# Tuning an antibody against a YlxR domain

The surface this antibody covered was mostly helical, with hydrophobic side chains set among glutamates and arginines, and it ran out to the target's C-terminus. The target was a YlxR domain-containing protein from Campylobacterota, possibly a single domain of it. All structures and binding outcomes here came from prediction, not measurement.

Target sequence: MKKNEPIRMCISCRTRKPQKSLIRLQHNNSTIVPFKGIGRSFYVCRECSLIEKKLRGLVKRFSLNDEAKEQLIQYLEGVR

Starting antibody Fv: VH: EVQLVESGGGLVKPGGSLRLSCAASGFTFDQYAMHWVRQAPGKGLEWVSSISVILDESYYADSVKGRFTISRDNSGNSLFLQMNSLRVEDTAVYYCARLNYVKDSSGKPKRTWNWGQGTLVTVSS VL: QSVLTQTPSASGTPGQRVTISCSGSRSDISDFYLYWFQQFPGAAPQLLIYRNNKQGSGVPARFSGSKSDTSASLAISGLRSEDEAHYYCAAHDVKKNGWVFGGGTKVTVL

Co-folded model of the target and the binder:
Amino acid sequence: MKKNEPIRMCISCRTRKPQKSLIRLQHNNSTIVPFKGIGRSFYVCRECSLIEKKLRGLVKRFSLNDEAKEQLIQYLEGVR
Amino acid sequence: EVQLVESGGGLVKPGGSLRLSCAASGFTFDQYAMHWVRQAPGKGLEWVSSISVILDESYYADSVKGRFTISRDNSGNSLFLQMNSLRVEDTAVYYCARLNYVKDSSGKPKRTWNWGQGTLVTVSS
Amino acid sequence: QSVLTQTPSASGTPGQRVTISCSGSRSDISDFYLYWFQQFPGAAPQLLIYRNNKQGSGVPARFSGSKSDTSASLAISGLRSEDEAHYYCAAHDVKKNGWVFGGGTKVTVL
């Protein structure tokens, strides 16, 4: 049983949840990828990862081109 | 080549239990969320349950919450559905499934869904 | 009731255009990506359209999808006898925490 899990905030809806219940991502070279262990990361809850408008917000926030948007959505669809 | 093969279906009386299995091959099983979808004879598709890989969480349709449990064995490349307190309305073909992508003939990525062949569960007195 | 409502049937003759609709029963579908599946008798479903209007792998160009704030549509242009099947719309509904399917539309080729 994990009793001291960190609490983090979803970047899209600002809801706070245990870190393990959030999708942890990283912005690298104009893409969004799973966190690789080093550098700045952010979190998205499962609910926001399902909402087209919230995903468009991420695309705009990080200035993703169409290829990077496609890669992000493909990753999220496969893991959640 | 991706393959999903369901098993464990059969005839069971109302109130009984049954455990479905889905054997997976041709992909890195522990990196993908998995889903159960069912279809009653002559009826439409109904999502049953999903298990996330990244969130370590499981999700259920309201009609099965508290009665069904999804689980996975990553070392054995297997997905399971434990079905308890079965009802006549649970009678259906049960499919396991996942989202995937492939490249088309021009090399562009396209989405597909991998589905198994389904296993029939019949709940009848 | 289903979150996604489809009429139960549609028909056309070879060469015609058939349009199938899918509408939300409880809420605006503008937030949801819409998917369409084709299912032949005795077979598992196959993905036709993903994320509103993108064609799945191996899907002919005569299948097209669109979405507005309140409804989604699948169009089959140049209808062929092999298009006779059931068609389901689907979305991942945040409130249900999972996938929801429409009730399906049987397309008959006359």
């Amino acid at each position: 049983m994990k009793k001291n899990e960190p609490i983090r905030m979803c970047i899209s809806c600002r809801t706070r949840k245990p870190q393990k219940s959030l999708i942890r991502l990283q912005h690298n070279n104009s893409t969004i990828v799973p966190f690789k262990g080093i550098g700045r990361s952010f979190y998205v809850c499962r609910e926001c990862s399902l909402i087209e408008k919230k995903l468009r917000g991420l695309v705009k926030r990080f200035s993703l081109n169409d290829e990077a948007k496609e890669q992000l959505i493909q990753y999220l669809e496969g893991v959640r | 080549e991706v393959q999903l093969v369901e098993s464990g279906g059969g005839l069971v009386k109302p109130g009984g239990s049954l455990r479905l299995s889905c054997a997976a091959s041709g992909f890195t099983f522990d990196q993908y969320a998995m889903h159960w979808v069912r279809q009653a004879p002559g009826k439409g598709l109904e999502w049953v349950s999903s298990i996330s890989v990244i969130l370590d969480e499981s999700y259920y349709a309201d009609s099965v919450k508290g009665r069904f449990t999804i689980s996975r064995d990553n070392s054995g490349n297997s997905l399971f559905l434990q079905m308890n307190s079965l009802r006549v309305e649970d009678t259906a073909v049960y499919y396991c499934a996942r989202l995937n992508y492939v490249k088309d003939s021009s090399g562009k990525p396209k989405r597909t869904w991998n589905w198994g062949q389904g296993t029939l569960v019949t709940v009848s007195s | 009731q289903s979150v996604l409502t489809q009429t139960p049937s549609a028909s056309g003759t070879p060469g015609q255009r058939v349009t199938i609709s899918c509408s939300g029963s409880r809420s605006d579908i503008s937030d949801f990506y819409l998917y369409w599946f084709q299912q032949f008798p005795g077979a598992a479903p196959q993905l036709l359209i993903y994320r509103n209007n993108k064609q799945g792998s191996g899907v002919p160009a005569r299948f097209s999808g669109s979405k507005s704030d309140t409804s989604a549509s699948l169009a089959i242009s140049g209808l062929r006898s092999e298009d006779e099947a059931h068609y389901y719309c689907a979305a991942h509904d945040v409130k249900k925490n999972g996938w929801v399917f429409g009730g399906g539309t049987k397309v008959t080729v006359l």

Numbering is sequential along each chain and follows no antibody scheme. Antibody residues are labelled heavy-chain or light-chain. A script chose the substitutions, and each variant was built on and compared with the incumbent, the best design up to that point.

## 1. Light-chain H92E

In CDR-L3, light-chain H92 hydrogen-bonded to target R46 and rested against target L50. With H92E in place, the antibody was predicted to outperform the starting design, and it became the incumbent.

The glutamate kept the L50 contact and traded the hydrogen bond for a salt bridge to target R80, which lost its contact with heavy-chain A33. A negative charge probably suited a site within reach of these arginines.

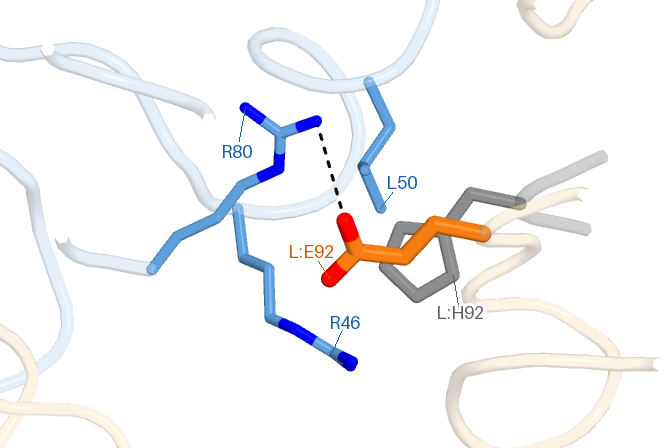
Light-chain H92E, with the old side chain in gray, the new one in orange, and target R46, L50 and R80 in blue. The close-ups each come from a single predicted structure, whose polar contacts are dashed; the text follows the consensus of the predictions, so the two can differ.

## 2. Heavy-chain P109V

Heavy-chain P109, in CDR-H3, only grazed target E70 and Q74. Predicted binding after P109V was about the same, so the incumbent stayed.

Valine brushed Q74 alone. Heavy-chain S52 and Y101 gained hydrogen bonds to the target backbone at R80 and Q74, respectively, without evident benefit.

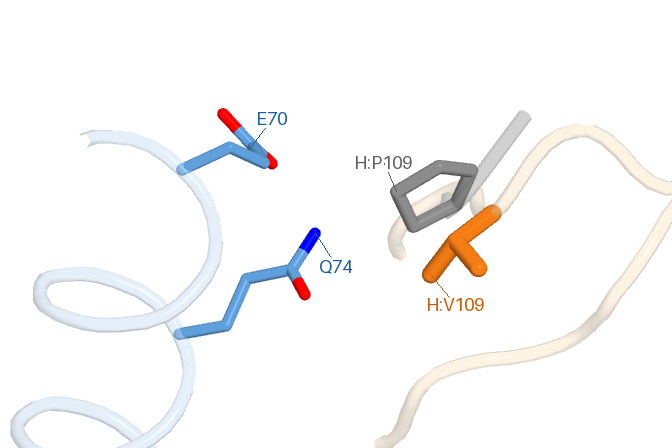
Heavy-chain P109V beside target E70 and Q74.

## 3. Heavy-chain Y101S

Heavy-chain Y101, also in CDR-H3, lay against target Q74. The Y101S variant was a stronger predicted binder than the incumbent and took its place.

Serine replaced the packing with a hydrogen bond to Q74. Glutamine's amide can both donate and accept hydrogen bonds, so a small polar partner may have fitted it better than a bulky ring.

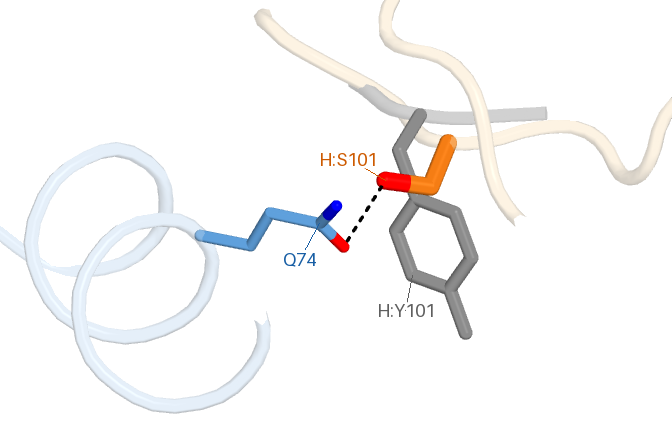
Heavy-chain Y101S beside target Q74.

## 4. Heavy-chain K103Y

Farther along CDR-H3, heavy-chain K103 made no lasting contact with the target. With K103Y, the antibody was expected to bind much as before, and the substitution was dropped.

Tyrosine found no steady partner either, which probably explains why exchanging a charge for a ring mattered so little.

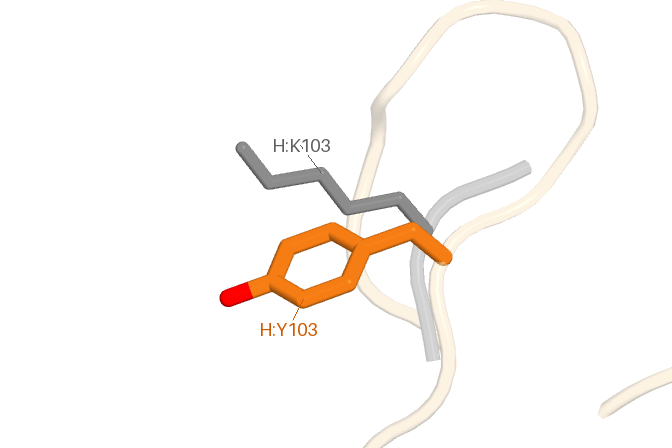
Heavy-chain K103Y, with no target residue near enough to draw.

## 5. Light-chain Y50H

The light-chain framework residue Y50 made glancing contact with target E70. What Y50H produced was essentially unaltered predicted binding, so tyrosine stayed.

Histidine was just as marginal a neighbour for E70. Next door, light-chain R51 lost its salt bridge and packing with target E77 and came near the like charge of target K69. Both changes looked unfavorable, yet neither showed in the outcome.

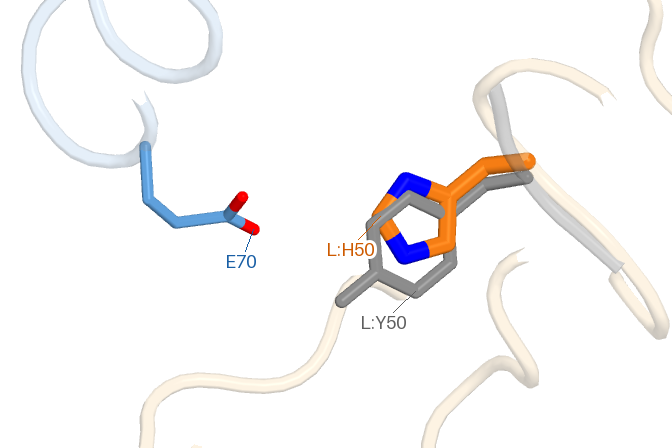
Light-chain Y50H near target E70.

## 6. Heavy-chain Y32R, L55M and S101M

Heavy-chain Y32 in CDR-H1 sat against target G78, heavy-chain L55 in CDR-H2 contacted target S21, L22, I23 and R46, and heavy-chain S101 hydrogen-bonded to target Q74. Together, Y32R, L55M and S101M left the modelled hold on the target looser, and none was kept.

The arginine scarcely reached G78. Heavy-chain M55 kept I23 and R46 but exchanged S21 and L22 for target R80, while heavy-chain M101 met Q74 without a hydrogen bond. A backbone hydrogen bond between heavy-chain I54 and target V79 also disappeared. Losing the serine was a plausible cost, given its earlier advantage over tyrosine, but this variant could not apportion the blame.

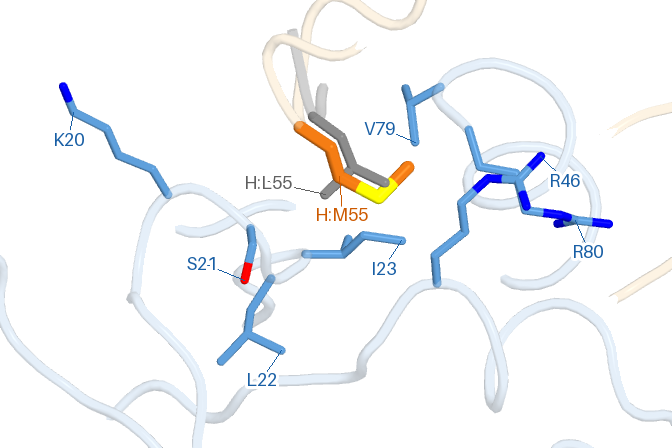
Heavy-chain L55M among target K20, S21, L22, I23, R46, V79 and R80.

## 7. Heavy-chain R111F with light-chain Y50F and N97L

Heavy-chain R111 in CDR-H3 formed a salt bridge with target E77, leaned on target Q74 and hydrogen-bonded to its backbone. Light-chain Y50 and N97, the latter in CDR-L3, only skimmed target E70 and R46, respectively. With R111F, Y50F and N97L in place, the antibody roughly matched the incumbent in predicted binding and was set aside.

Heavy-chain F111 lay against E77, light-chain F50 had no stable contact, and light-chain L97 still skimmed R46. Heavy-chain S101 added packing with Q74. Either the new contacts offset the lost polar ones, or those had contributed little.

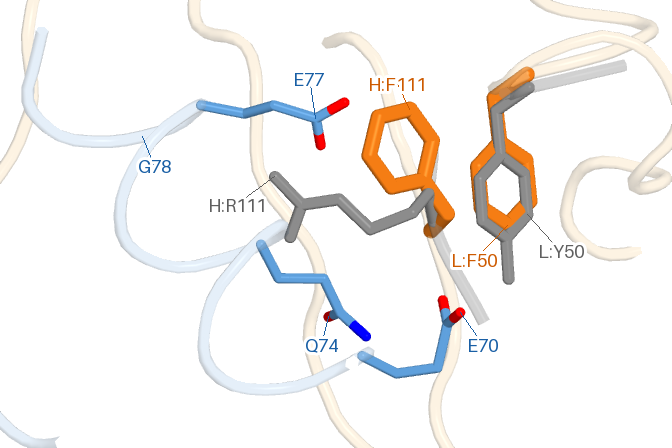
Heavy-chain R111F and light-chain Y50F with target E70, Q74, E77 and G78.

## 8. Heavy-chain R111N

This time heavy-chain R111, the partner of target Q74 and E77, was changed alone. Computed binding after R111N was about the same, and arginine remained.

Asparagine hydrogen-bonded to E77 and let go of Q74. Together with the phenylalanine variant, this suggested that the salt bridge was dispensable. Charged groups must shed water to pair up, which can cancel much of their attraction.

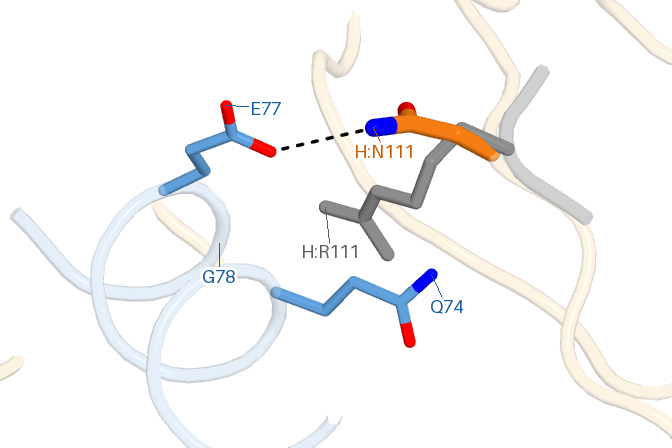
Heavy-chain R111N with target Q74, E77 and G78.

## 9. Light-chain V94P

Light-chain V94 in CDR-L3 nestled against target E47 and L50. The V94P variant was much like the incumbent in predicted binding and was not adopted.

Proline kept both contacts and added target I51, which light-chain D31 also reached, while light-chain F32 lost touch with L50. The packing seemed to have been redistributed with little net gain.

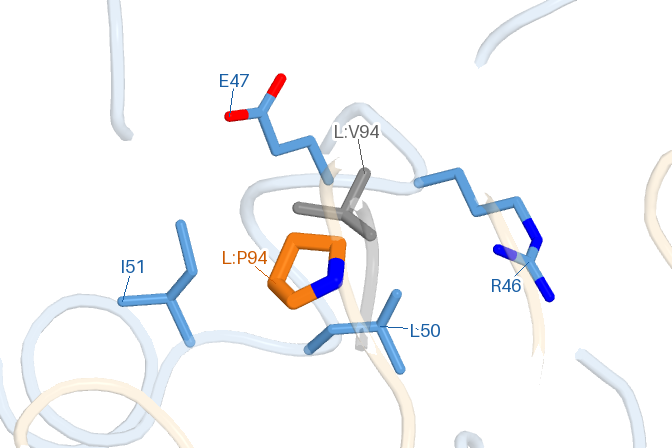
Light-chain V94P with target R46, E47, L50 and I51.

## 10. Light-chain D31Y

In CDR-L1, the backbone of light-chain D31 hydrogen-bonded to the backbone of target E52. With D31Y, the antibody was predicted to bind about as avidly as before, and the incumbent stood.

Tyrosine preserved the bond, as might be expected of a contact using no side-chain atoms. Light-chain F32 picked up target I51, to no apparent effect.

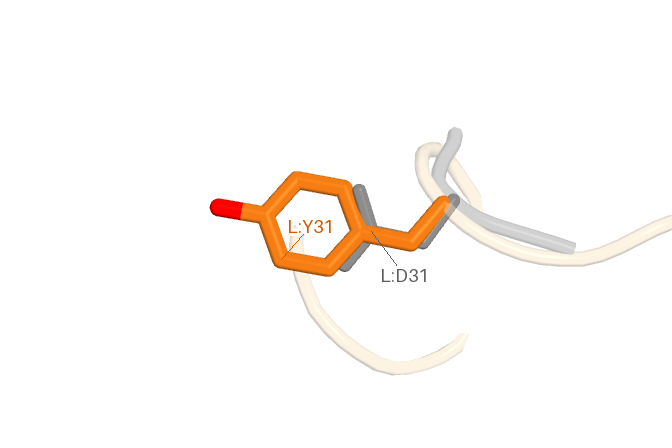
Light-chain D31Y, with no target residue close enough to be shown.

## 11. Light-chain R51I

Light-chain R51 in CDR-L2 formed salt bridges with target E70 and E77 and pressed against target I73 and E77. R51I produced little change in modelled binding and was not carried forward.

Isoleucine retained only I73, but its light-chain neighbours gained contacts: Y33 with target L55, Y35 with target E77, and Y50 through a hydrogen bond to target E70. Heavy-chain Y32 lost target G78. The gains may have compensated, or the salt bridges may have been worth less than they looked.

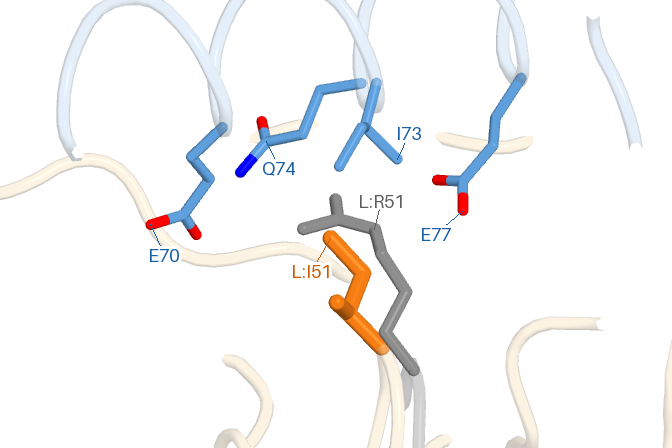
Light-chain R51I with target E70, I73, Q74 and E77.

## 12. Light-chain D31K

This substitution reversed the charge of light-chain D31, the backbone partner of target E52. D31K left the predicted hold about as it was, so aspartate stayed.

The backbone hydrogen bond survived again. Acidic, aromatic and basic residues had fared alike here, suggesting that side-chain identity mattered little.

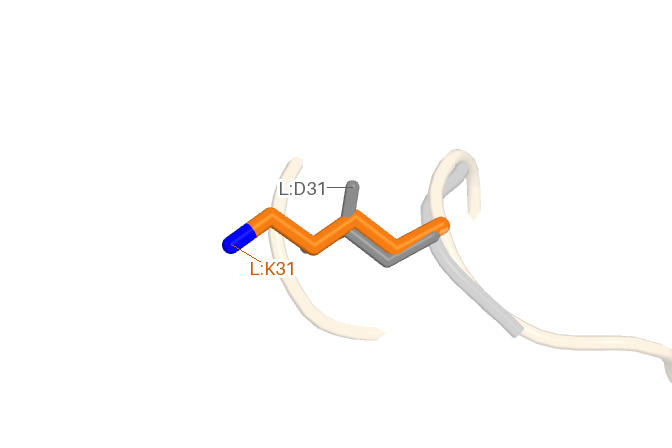
Light-chain D31K, with no target residue within drawing range.

## 13. Heavy-chain L55N, Y59F and L99F

Heavy-chain L55 contacted target S21, L22, I23 and R46. Heavy-chain Y59, also in CDR-H2, lay against R46 and hydrogen-bonded to it, while heavy-chain L99 in CDR-H3 touched target E77. With L55N, Y59F and L99F in place, the antibody was predicted to outperform the incumbent, and all three were kept.

The asparagine contacted target K20 instead, and heavy-chain I54 took over S21 and L22 while losing its backbone hydrogen bond to target V79. Heavy-chain F59 stayed against R46 without the hydrogen bond. Heavy-chain F99 remained on E77, where light-chain Y35 added packing. A better overall fit may have outweighed the lost hydrogen bonds, but no single substitution could be credited.

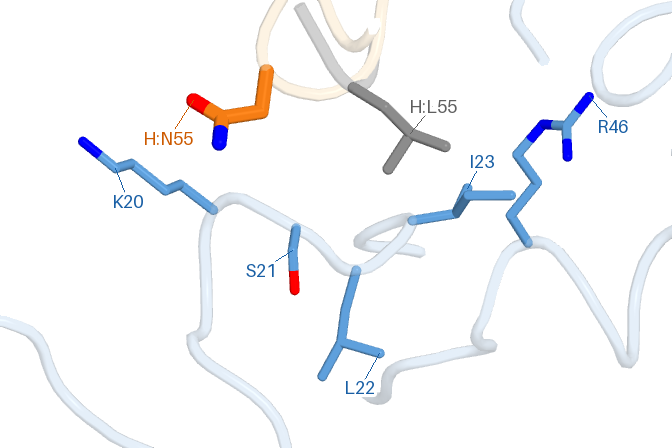
Heavy-chain L55N with target K20, S21, L22, I23 and R46.

## 14. Light-chain V94Y

In the new incumbent, light-chain V94 touched target E47, L50 and I51. Predicted binding after V94Y was about the same, and valine was retained.

Tyrosine covered the same residues. Light-chain N97 gained a hydrogen bond to target R46, while light-chain F32, Y33 and Y35 lost some packing. As with proline, the patch seemed to accept a different shape without rewarding it.

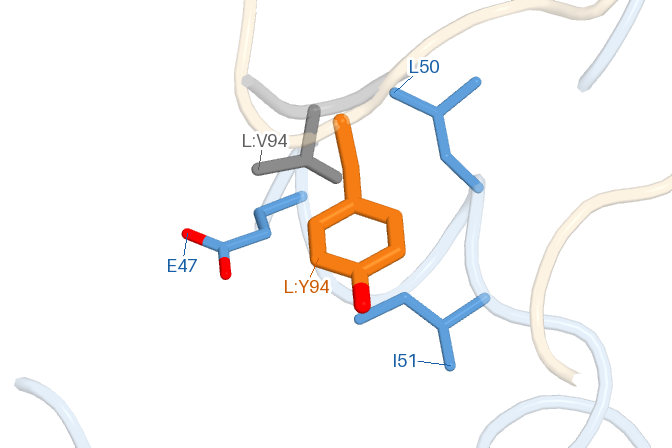
Light-chain V94Y with target E47, L50 and I51.

## 15. Heavy-chain P109H

Heavy-chain P109 now rested against target Q74 and hydrogen-bonded to it through the antibody backbone. The P109H variant was comparable to the incumbent in computed binding, so proline stayed.

Histidine kept the hydrogen bond and lost the packing. Along with the valine result, this suggested that the proline ring contributed little.

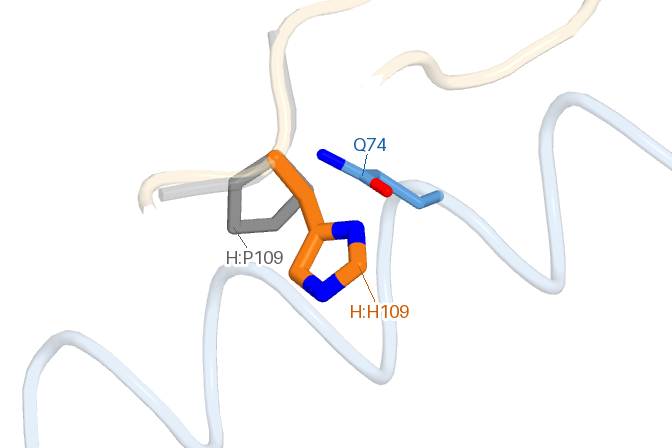
Heavy-chain P109H beside target Q74.

## The resulting antibody

The best design was variant 13, carrying light-chain H92E and heavy-chain L55N, Y59F, L99F and Y101S. Its predicted binding was far better than that of the starting antibody, and its interface was modelled with confidence.

Final sequence: VH: EVQLVESGGGLVKPGGSLRLSCAASGFTFDQYAMHWVRQAPGKGLEWVSSISVINDESFYADSVKGRFTISRDNSGNSLFLQMNSLRVEDTAVYYCARFNSVKDSSGKPKRTWNWGQGTLVTVSS VL: QSVLTQTPSASGTPGQRVTISCSGSRSDISDFYLYWFQQFPGAAPQLLIYRNNKQGSGVPARFSGSKSDTSASLAISGLRSEDEAHYYCAAEDVKKNGWVFGGGTKVTVL

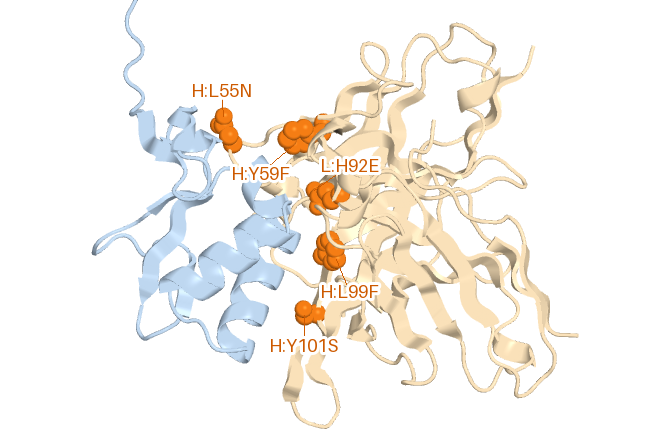
The final complex, with the target in pale blue, the antibody in pale orange and the substituted side chains as orange spheres.

## What this target wants from a binder

The predictions most clearly favored an acid at light-chain 92, which ultimately formed salt bridges with target R46 and R80, and a small hydrogen-bonding side chain at heavy-chain 101, facing target Q74. They also favored asparagine at heavy-chain 55 with phenylalanines at 59 and 99, though these were tested only as a set.

Around these, heavy-chain A33 and V53 held target G78 and V79 through backbone hydrogen bonds. Hydrophobic side chains covered target L22, I23 and V79 from heavy-chain 54, and target L50 and I51 from light-chain 32 and 94. Of these supporting positions, only light-chain 94 was varied, and it tolerated proline and tyrosine.

The predictions showed no need for arginine at heavy-chain 111 or light-chain 51 when either was replaced alone, and no reward for the substitutions tried at light-chain 31 and 50 or heavy-chain 103 and 109. What they disfavored was heavy-chain Y32R, L55M and S101M together, a combination that thinned the contact with target G78 and gave up the serine's hydrogen bond to target Q74.